The target was a surface-adhesin E family protein from Variovorax, or possibly one domain of it. Its site comprised a strand and its flanking loops, a second strand leading into a loop, and a nearby helix. The binder was a helical miniprotein of 66 residues. Every structure and outcome here was predicted by computer rather than measured.

Target sequence: MEGVEVKRWLVWILWSGMALHARAGTDWFTVVGDPKDPNANTVQIDPEAAVMQGARKNMYMRVSRSTRRLNWESLAYRSYEARVAFDCREKKAEYMIATFYPDPLWRGLPAITTDYADQPKPMELRDFDPNPTERIIRAACRGVGGDVRP

Starting binder, the first lead: MPERLSAEERRRIIRLFRRASDSSGFRRNPELFDFYFDFAAMSDAELRSPANQARTRRQLARLRAL

The predicted pose of the binder on its target:
């Protein structure tokens, strides 16, 4: 009796936690592209799940590419999701961790998750036209204390 | 203060913008993008100001017209 009740409660908690990560994907804000078109170059961000870490804002982002590309480790991918740290003083953004998918639109099984925290990789969003990098940085840094000094 | 935006209504407006962001009409309107991020950063006091109330009504009307 008790094990069944605990398991149902744990399933609800796990489902809610897993749904929060999946719901963060369903709550995505589209910056460019089309999240329903596997042939589009698409960038989405999740500003509601953003957290401050010192002077840097951390925000989830995901990208789907129209063609196969190579990551910094020379692994092929079509899409990825990442946590990005935004330095609002230097107006830069860096990937802290990324999960790469061989399929577009974050579908299927991920190939690898790579932790870049010790050597963060620059977020440059190459081959987007127009390139949304500066627009995303400005958006992420709105209202952050690093942008305004009292 | 009689006119305070509830936390629930704020979340509803945020969800409306997120759903609309998938459309090409939204992406052609950078003012909607900028407003969304301003709105998400505003305090309760800022949201209550008449200027921000008018701006919010205007941007929601623009969103609905897409």
């Amino acid at each position: 009796m008790e094990g069944v009740e605990v398991k149902r409660w744990l399933v609800w908690i796990l489902w809610s936690g897993m749904a929060l990560h999946a719901r963060a994907g369903t709550d995505w804000f589209t910056v460019v592209g089309d999240p329903k078109d596997p042939n589009a170059n698409t960038v989405q961000i999740d500003p509601e799940a953003a957290v401050m870490q010192g002077a840097r804002k951390n925000m989830y982002m995901r990208v789907s590419r129209s063609t196969r590309r190579l990551n910094w480790e020379s692994l092929a991918y079509r899409s990825y999701e990442a946590r990005v740290a935004f330095d609002c003083r230097e107006k830069k953004a860096e990937y802290m961790i990324a999960t790469f998918y061989p399929d577009p639109l974050w579908r299927g099984l991920p190939a690898i998750t790579t932790d870049y925290a010790d050597q963060p990789k620059p977020m440059e969003l190459r081959d987007f036209d127009p390139n949304p990098t500066e627009r995303i940085i400005r958006a992420a840094c709105r209202g952050v204390g690093g942008d305004v000094r009292p | 203060m009689p006119e305070r935006l509830s936390a629930e209504e704020r979340r509803r407006i945020i969800r409306l913008f997120r759903r609309a962001s998938d459309s090409s009409g939204f992406r052609r309107n950078p003012e909607l993008f900028d407003f969304y991020f301003d709105f998400a950063a505003m305090s309760d006091a800022e949201l209550r100001s008449p200027a921000n109330q008018a701006r919010t009504r205007r941007q929601l009307a623009r969103l609905r017209a897409l």

At the outset, the binder's third helix laid aromatic side chains against target F29, V31, I45, P47 and A139, with acidic residues near target R142. Its first two helices ran along target D27 to G33 and reached E48.

Step 1 was F33Y+F37A. Binder F33 lay against target F29, V31, R135 and A139, and F37 against F29, I45, P47 and A139. The pair was predicted to diminish binding, and no reliable pose emerged. An added hydroxyl or a lost ring could each have disturbed this largely nonpolar patch.

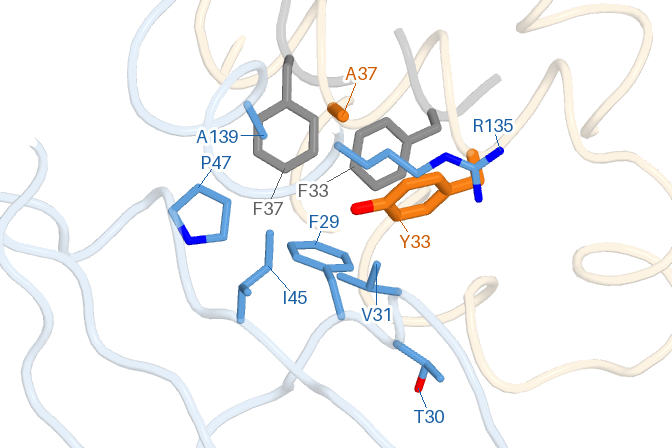
F33Y+F37A near target F29, V31, I45, P47 and A139, with old side chains gray, new ones orange and target residues blue. Throughout, dashed lines are the polar contacts of just the one model drawn; some don't hold up in repeat predictions, and the text doesn't count them.

In step 2, D38N replaced an aspartate that formed a salt bridge with target R142. The variant ranked lower and could not be placed with confidence. Asparagine is similar in size but neutral, so the charge probably mattered.

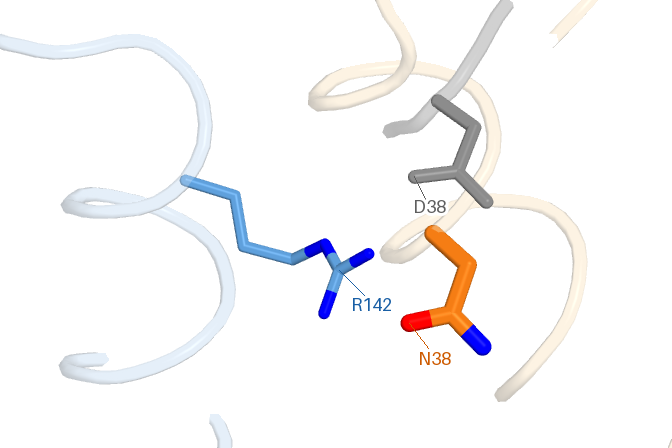
D38N beside target R142.

Step 3, A41Q, lengthened a side chain that only grazed target R142 and G143. It was predicted to bind better and became the current lead. Q41 rested on target P47 and hydrogen-bonded to K57, while binder A40 gained contact with P47 and E48. Glutamine apparently reached a polar partner that alanine could not.

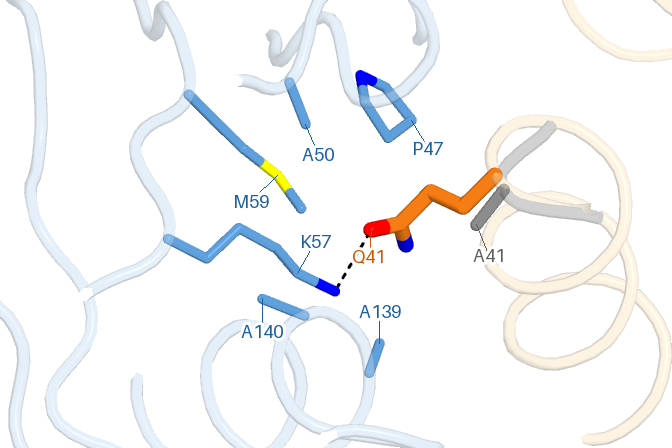
A41Q near target P47, K57 and A139, with the old binder laid onto the new pose.

Step 4 combined R18W+F33A. Binder R18 touched target D27, W28 and F29 and formed salt bridges with D27, D46 and E48, while F33 sat on the nonpolar patch. Predicted binding fell sharply, leaving no dependable pose. Losing either the charge pairing or the ring could have been responsible.

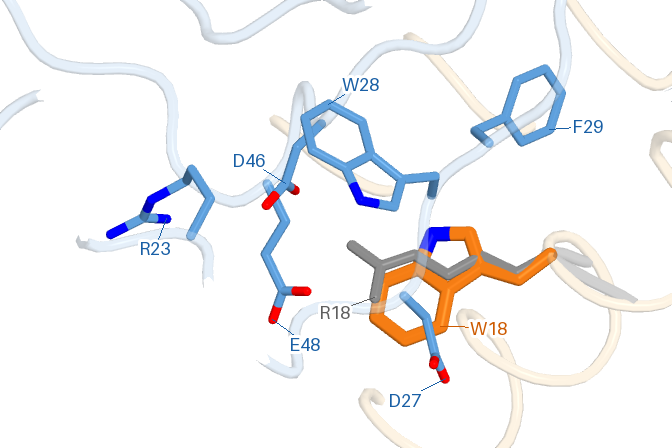
R18W among target D27, W28, F29, D46 and E48.

D34G+F37A followed in step 5. Binder D34 only brushed target R138, A139 and R142, whereas F37 still lay against F29, I45, P47 and A139. This variant ranked far lower, without a trustworthy pose. Removing the ring likely left a cavity, though glycine may also have destabilized the helix.

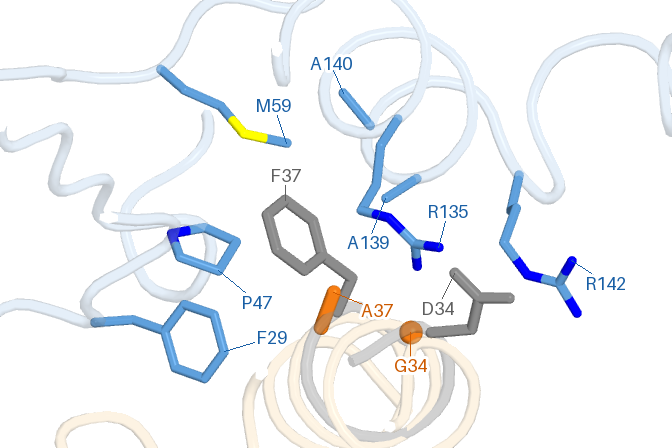
D34G+F37A near target F29, P47, A139 and R142, with the variant laid onto the earlier design's pose.

Step 6, Y36F, removed the hydroxyl from a ring that touched target F29 and P47. The substitution was predicted to diminish binding. F36 kept both contacts, but binder R18 lost touch with target F29, and Q41 with P47. The hydroxyl may have helped seat the binder, although it had no evident hydrogen bond to the target at this stage.

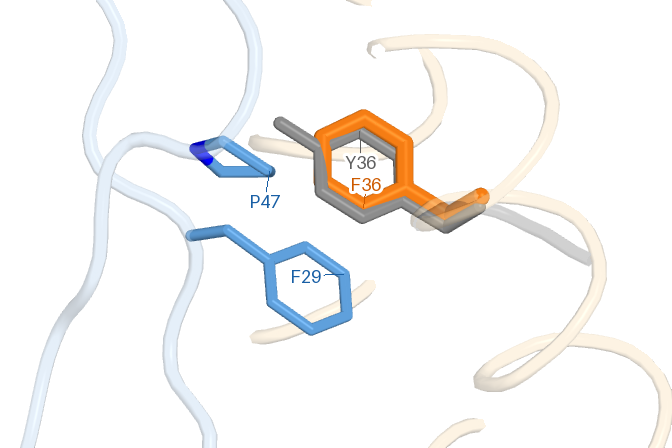
Y36F against target F29 and P47.

Step 7 tested D38Y, at the aspartate that leaned on target R142 and paired with its charge. The result ranked lower, and its placement was uncertain. Since asparagine and tyrosine both fared worse, the lost negative charge was the simplest explanation.

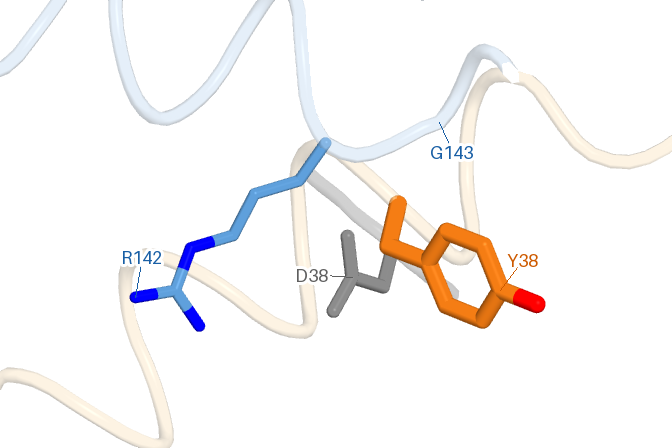
D38Y near target R142 and G143.

In step 8, I14L altered a first-helix residue lying against target E48. It was predicted to boost binding greatly and was carried forward. L14 touched the same glutamate, and binder Y36 gained a hydrogen bond to it, while binder R18 lost its salt bridge to target D46. Leucine suits helices better than isoleucine and may have settled this edge, but the contacts hardly explained so large a gain.

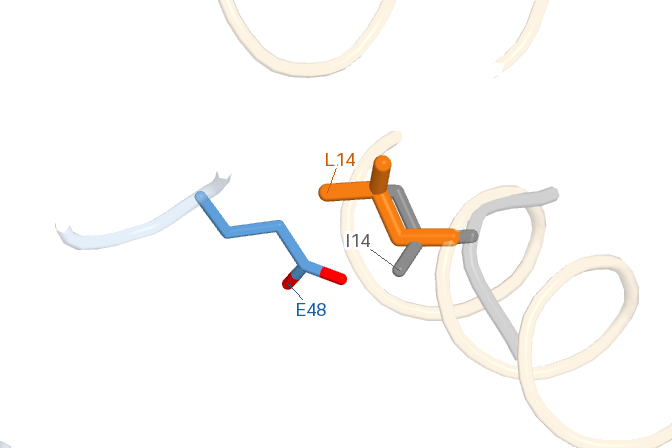
I14L beside target E48.

Step 9, T56I, changed a fifth-helix residue that had no lasting contact with the target. It ranked below the current lead. I56 made no lasting contact either, and binder F37 newly touched target A140, so the contacts offered no reason for the decline.

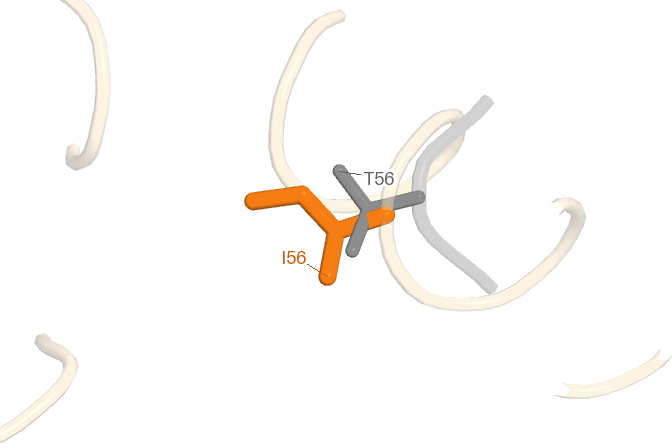
T56I, with no target residue close enough to be drawn.

Step 10 was F37Y, adding a hydroxyl to the ring held by target F29, I45, P47 and A139. The variant was predicted to bind far worse, and no convincing pose was found. The pocket probably could not accommodate a buried polar group. Together with the two variants containing F37A, this suggested a close fit for phenylalanine.

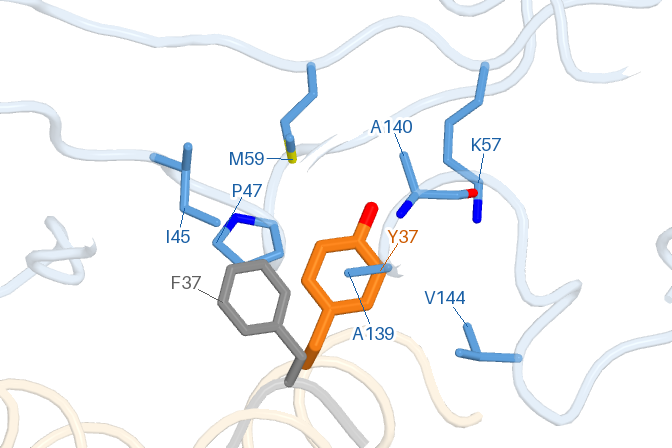
F37Y among target I45, P47, K57, M59, A139 and A140.

Step 11 paired L14K+Q41L. Binder L14 rested on target E48, and Q41 hydrogen-bonded to K57. The combination ranked far lower and lacked a reliable pose. Leucine could not keep the bond to K57, and any attraction between lysine and E48 did not rescue the variant, but the two effects could not be separated.

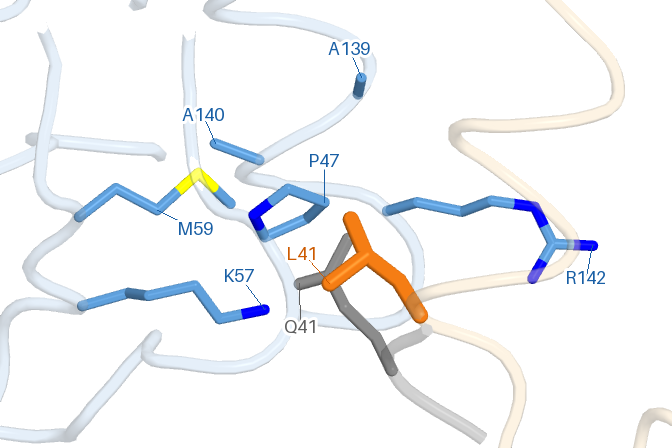
Q41L near target P47, K57, M59 and A139.

In step 12, R27H replaced a second-helix arginine that lay on target V32 and hydrogen-bonded to the backbone of G33. Binding was predicted to improve greatly, making this the current lead. H27 instead touched target V31 and bonded to the backbone of T30. Binder D22 regained a hydrogen bond to T30 and no longer sat near the like charge of target D34. A shorter, mostly neutral side chain may have fitted the strand more closely.

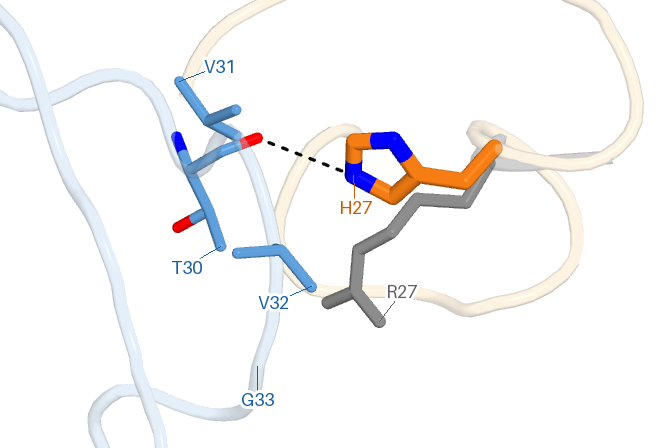
R27H along target T30, V31, V32 and G33.

Step 13, P30D, replaced a binder proline that scarcely reached target R135. It ranked lower. D30 formed salt bridges with target R135 and R138, and binder D34 with R138 and R142, yet binder R18 and Y36 lost contacts with target E48. The new charge pairs may have drawn the binder away from that side, or proline may have helped shape the start of the third helix.

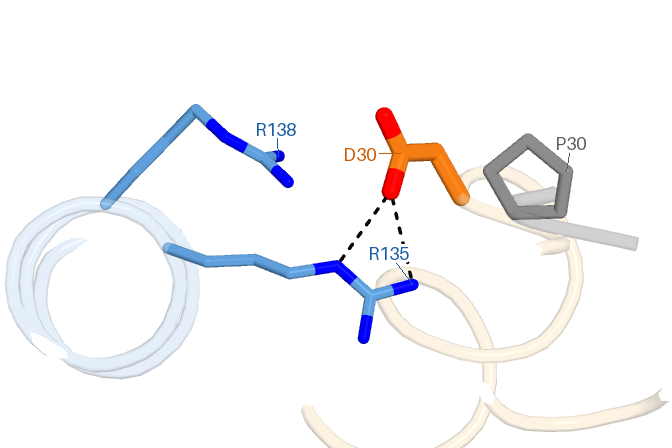
P30D beside target R135 and R138.

Step 14, Q41A, restored alanine where glutamine touched and hydrogen-bonded to target K57. This was predicted to diminish binding severely. The pose shifted, A41 only skimmed target R142 and G143, and binder Y36, F37 and A40 each lost a packing contact. Made alone, this reversal supported the idea that the link to K57 helped hold the third helix in place.

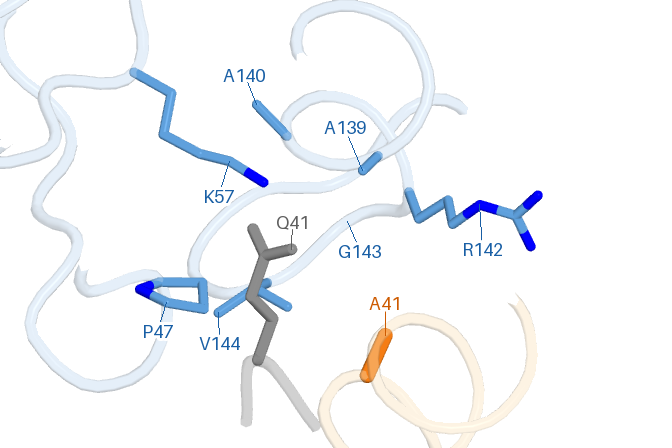
Q41A near target P47, K57, R142 and G143.

Step 15 joined H27Q+A40V. Binder H27 touched target V31 and bonded to the backbone of T30, while A40 lay on P47 and E48. The pair ranked higher and became the current lead. Q27 touched target V31 and V32 and bonded to the backbone of G33, V40 kept alanine's partners, and binder E46 reached target V144. Glutamine may have offered an arginine-like backbone bond without the charge, and valine fuller packing, but neither was tested alone.

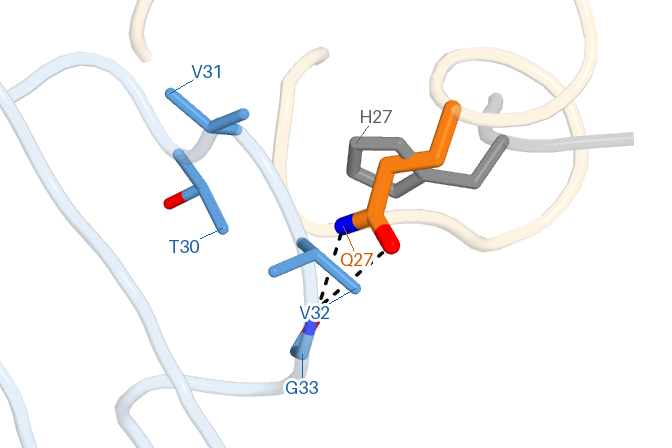
H27Q along target T30, V31, V32 and G33.

In step 16, R55W replaced a binder arginine lying near the like charge of target R142. Predicted binding was essentially unchanged, and the substitution was not kept. W55 found no stable partner, and binder E46 lost contact with target V144. Any repulsion at this exposed edge was probably minor.

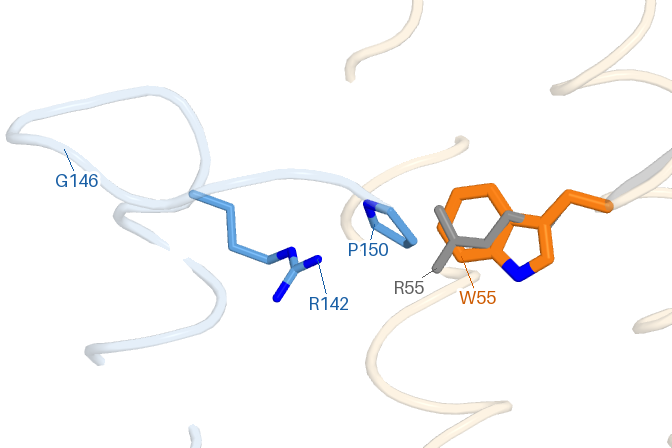
R55W near target R142, G146 and P150.

Step 17, E46Q, neutralized a binder glutamate resting on target V144. It ranked about level with the current lead, which stayed in place. Q46 only grazed target G146, suggesting that neither the charge nor the V144 contact counted for much.

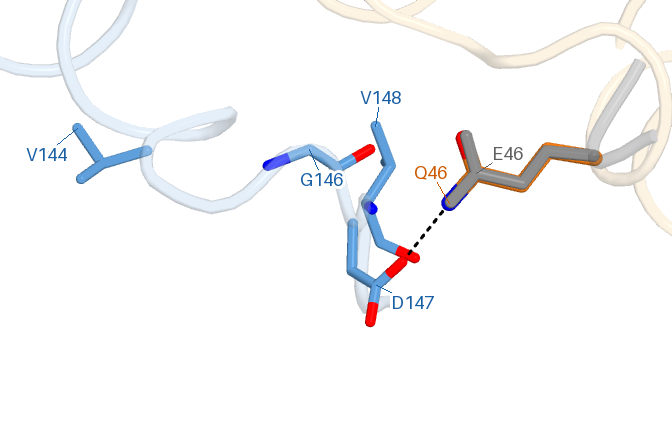
E46Q near target V144, G146, D147 and V148.

The best design was the lead from step 15, which differed from the start by I14L+R27Q+A40V+A41Q. It ranked far higher than the starting binder, and its interface was predicted with confidence.

Final sequence: MPERLSAEERRRILRLFRRASDSSGFQRNPELFDFYFDFVQMSDAELRSPANQARTRRQLARLRAL

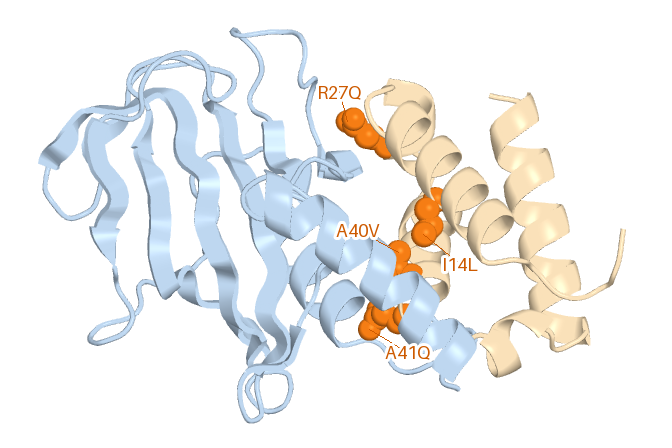
The final complex, with the target pale blue, the binder pale orange and side chains that differ from the start as orange spheres.

Overall, the predictions favored an aromatic core on target F29, V31, I45, P47 and A139, supplied by binder F33, Y36 and F37. Position 37 did better with phenylalanine and position 36 with tyrosine, whose hydroxyl eventually reached target E48. Around this core, the favored binder residues were glutamine at 41 for target K57, aspartate at 38 for target R142, and leucine at 14 against target E48. Position 27 suited a polar side chain shorter than arginine that could bond to the target's backbone. Binder R18, facing target D27 and E48, and F33 looked worth keeping, though they were only changed in pairs, as was position 40, where valine was accommodated.

The predictions argued against adding a hydroxyl at binder position 37, neutralizing 38, shortening 41 to alanine, or placing isoleucine at 56. They also disfavored aspartate at 30 despite its new salt bridges, and showed no gain from removing the outlying charges at 46 and 55.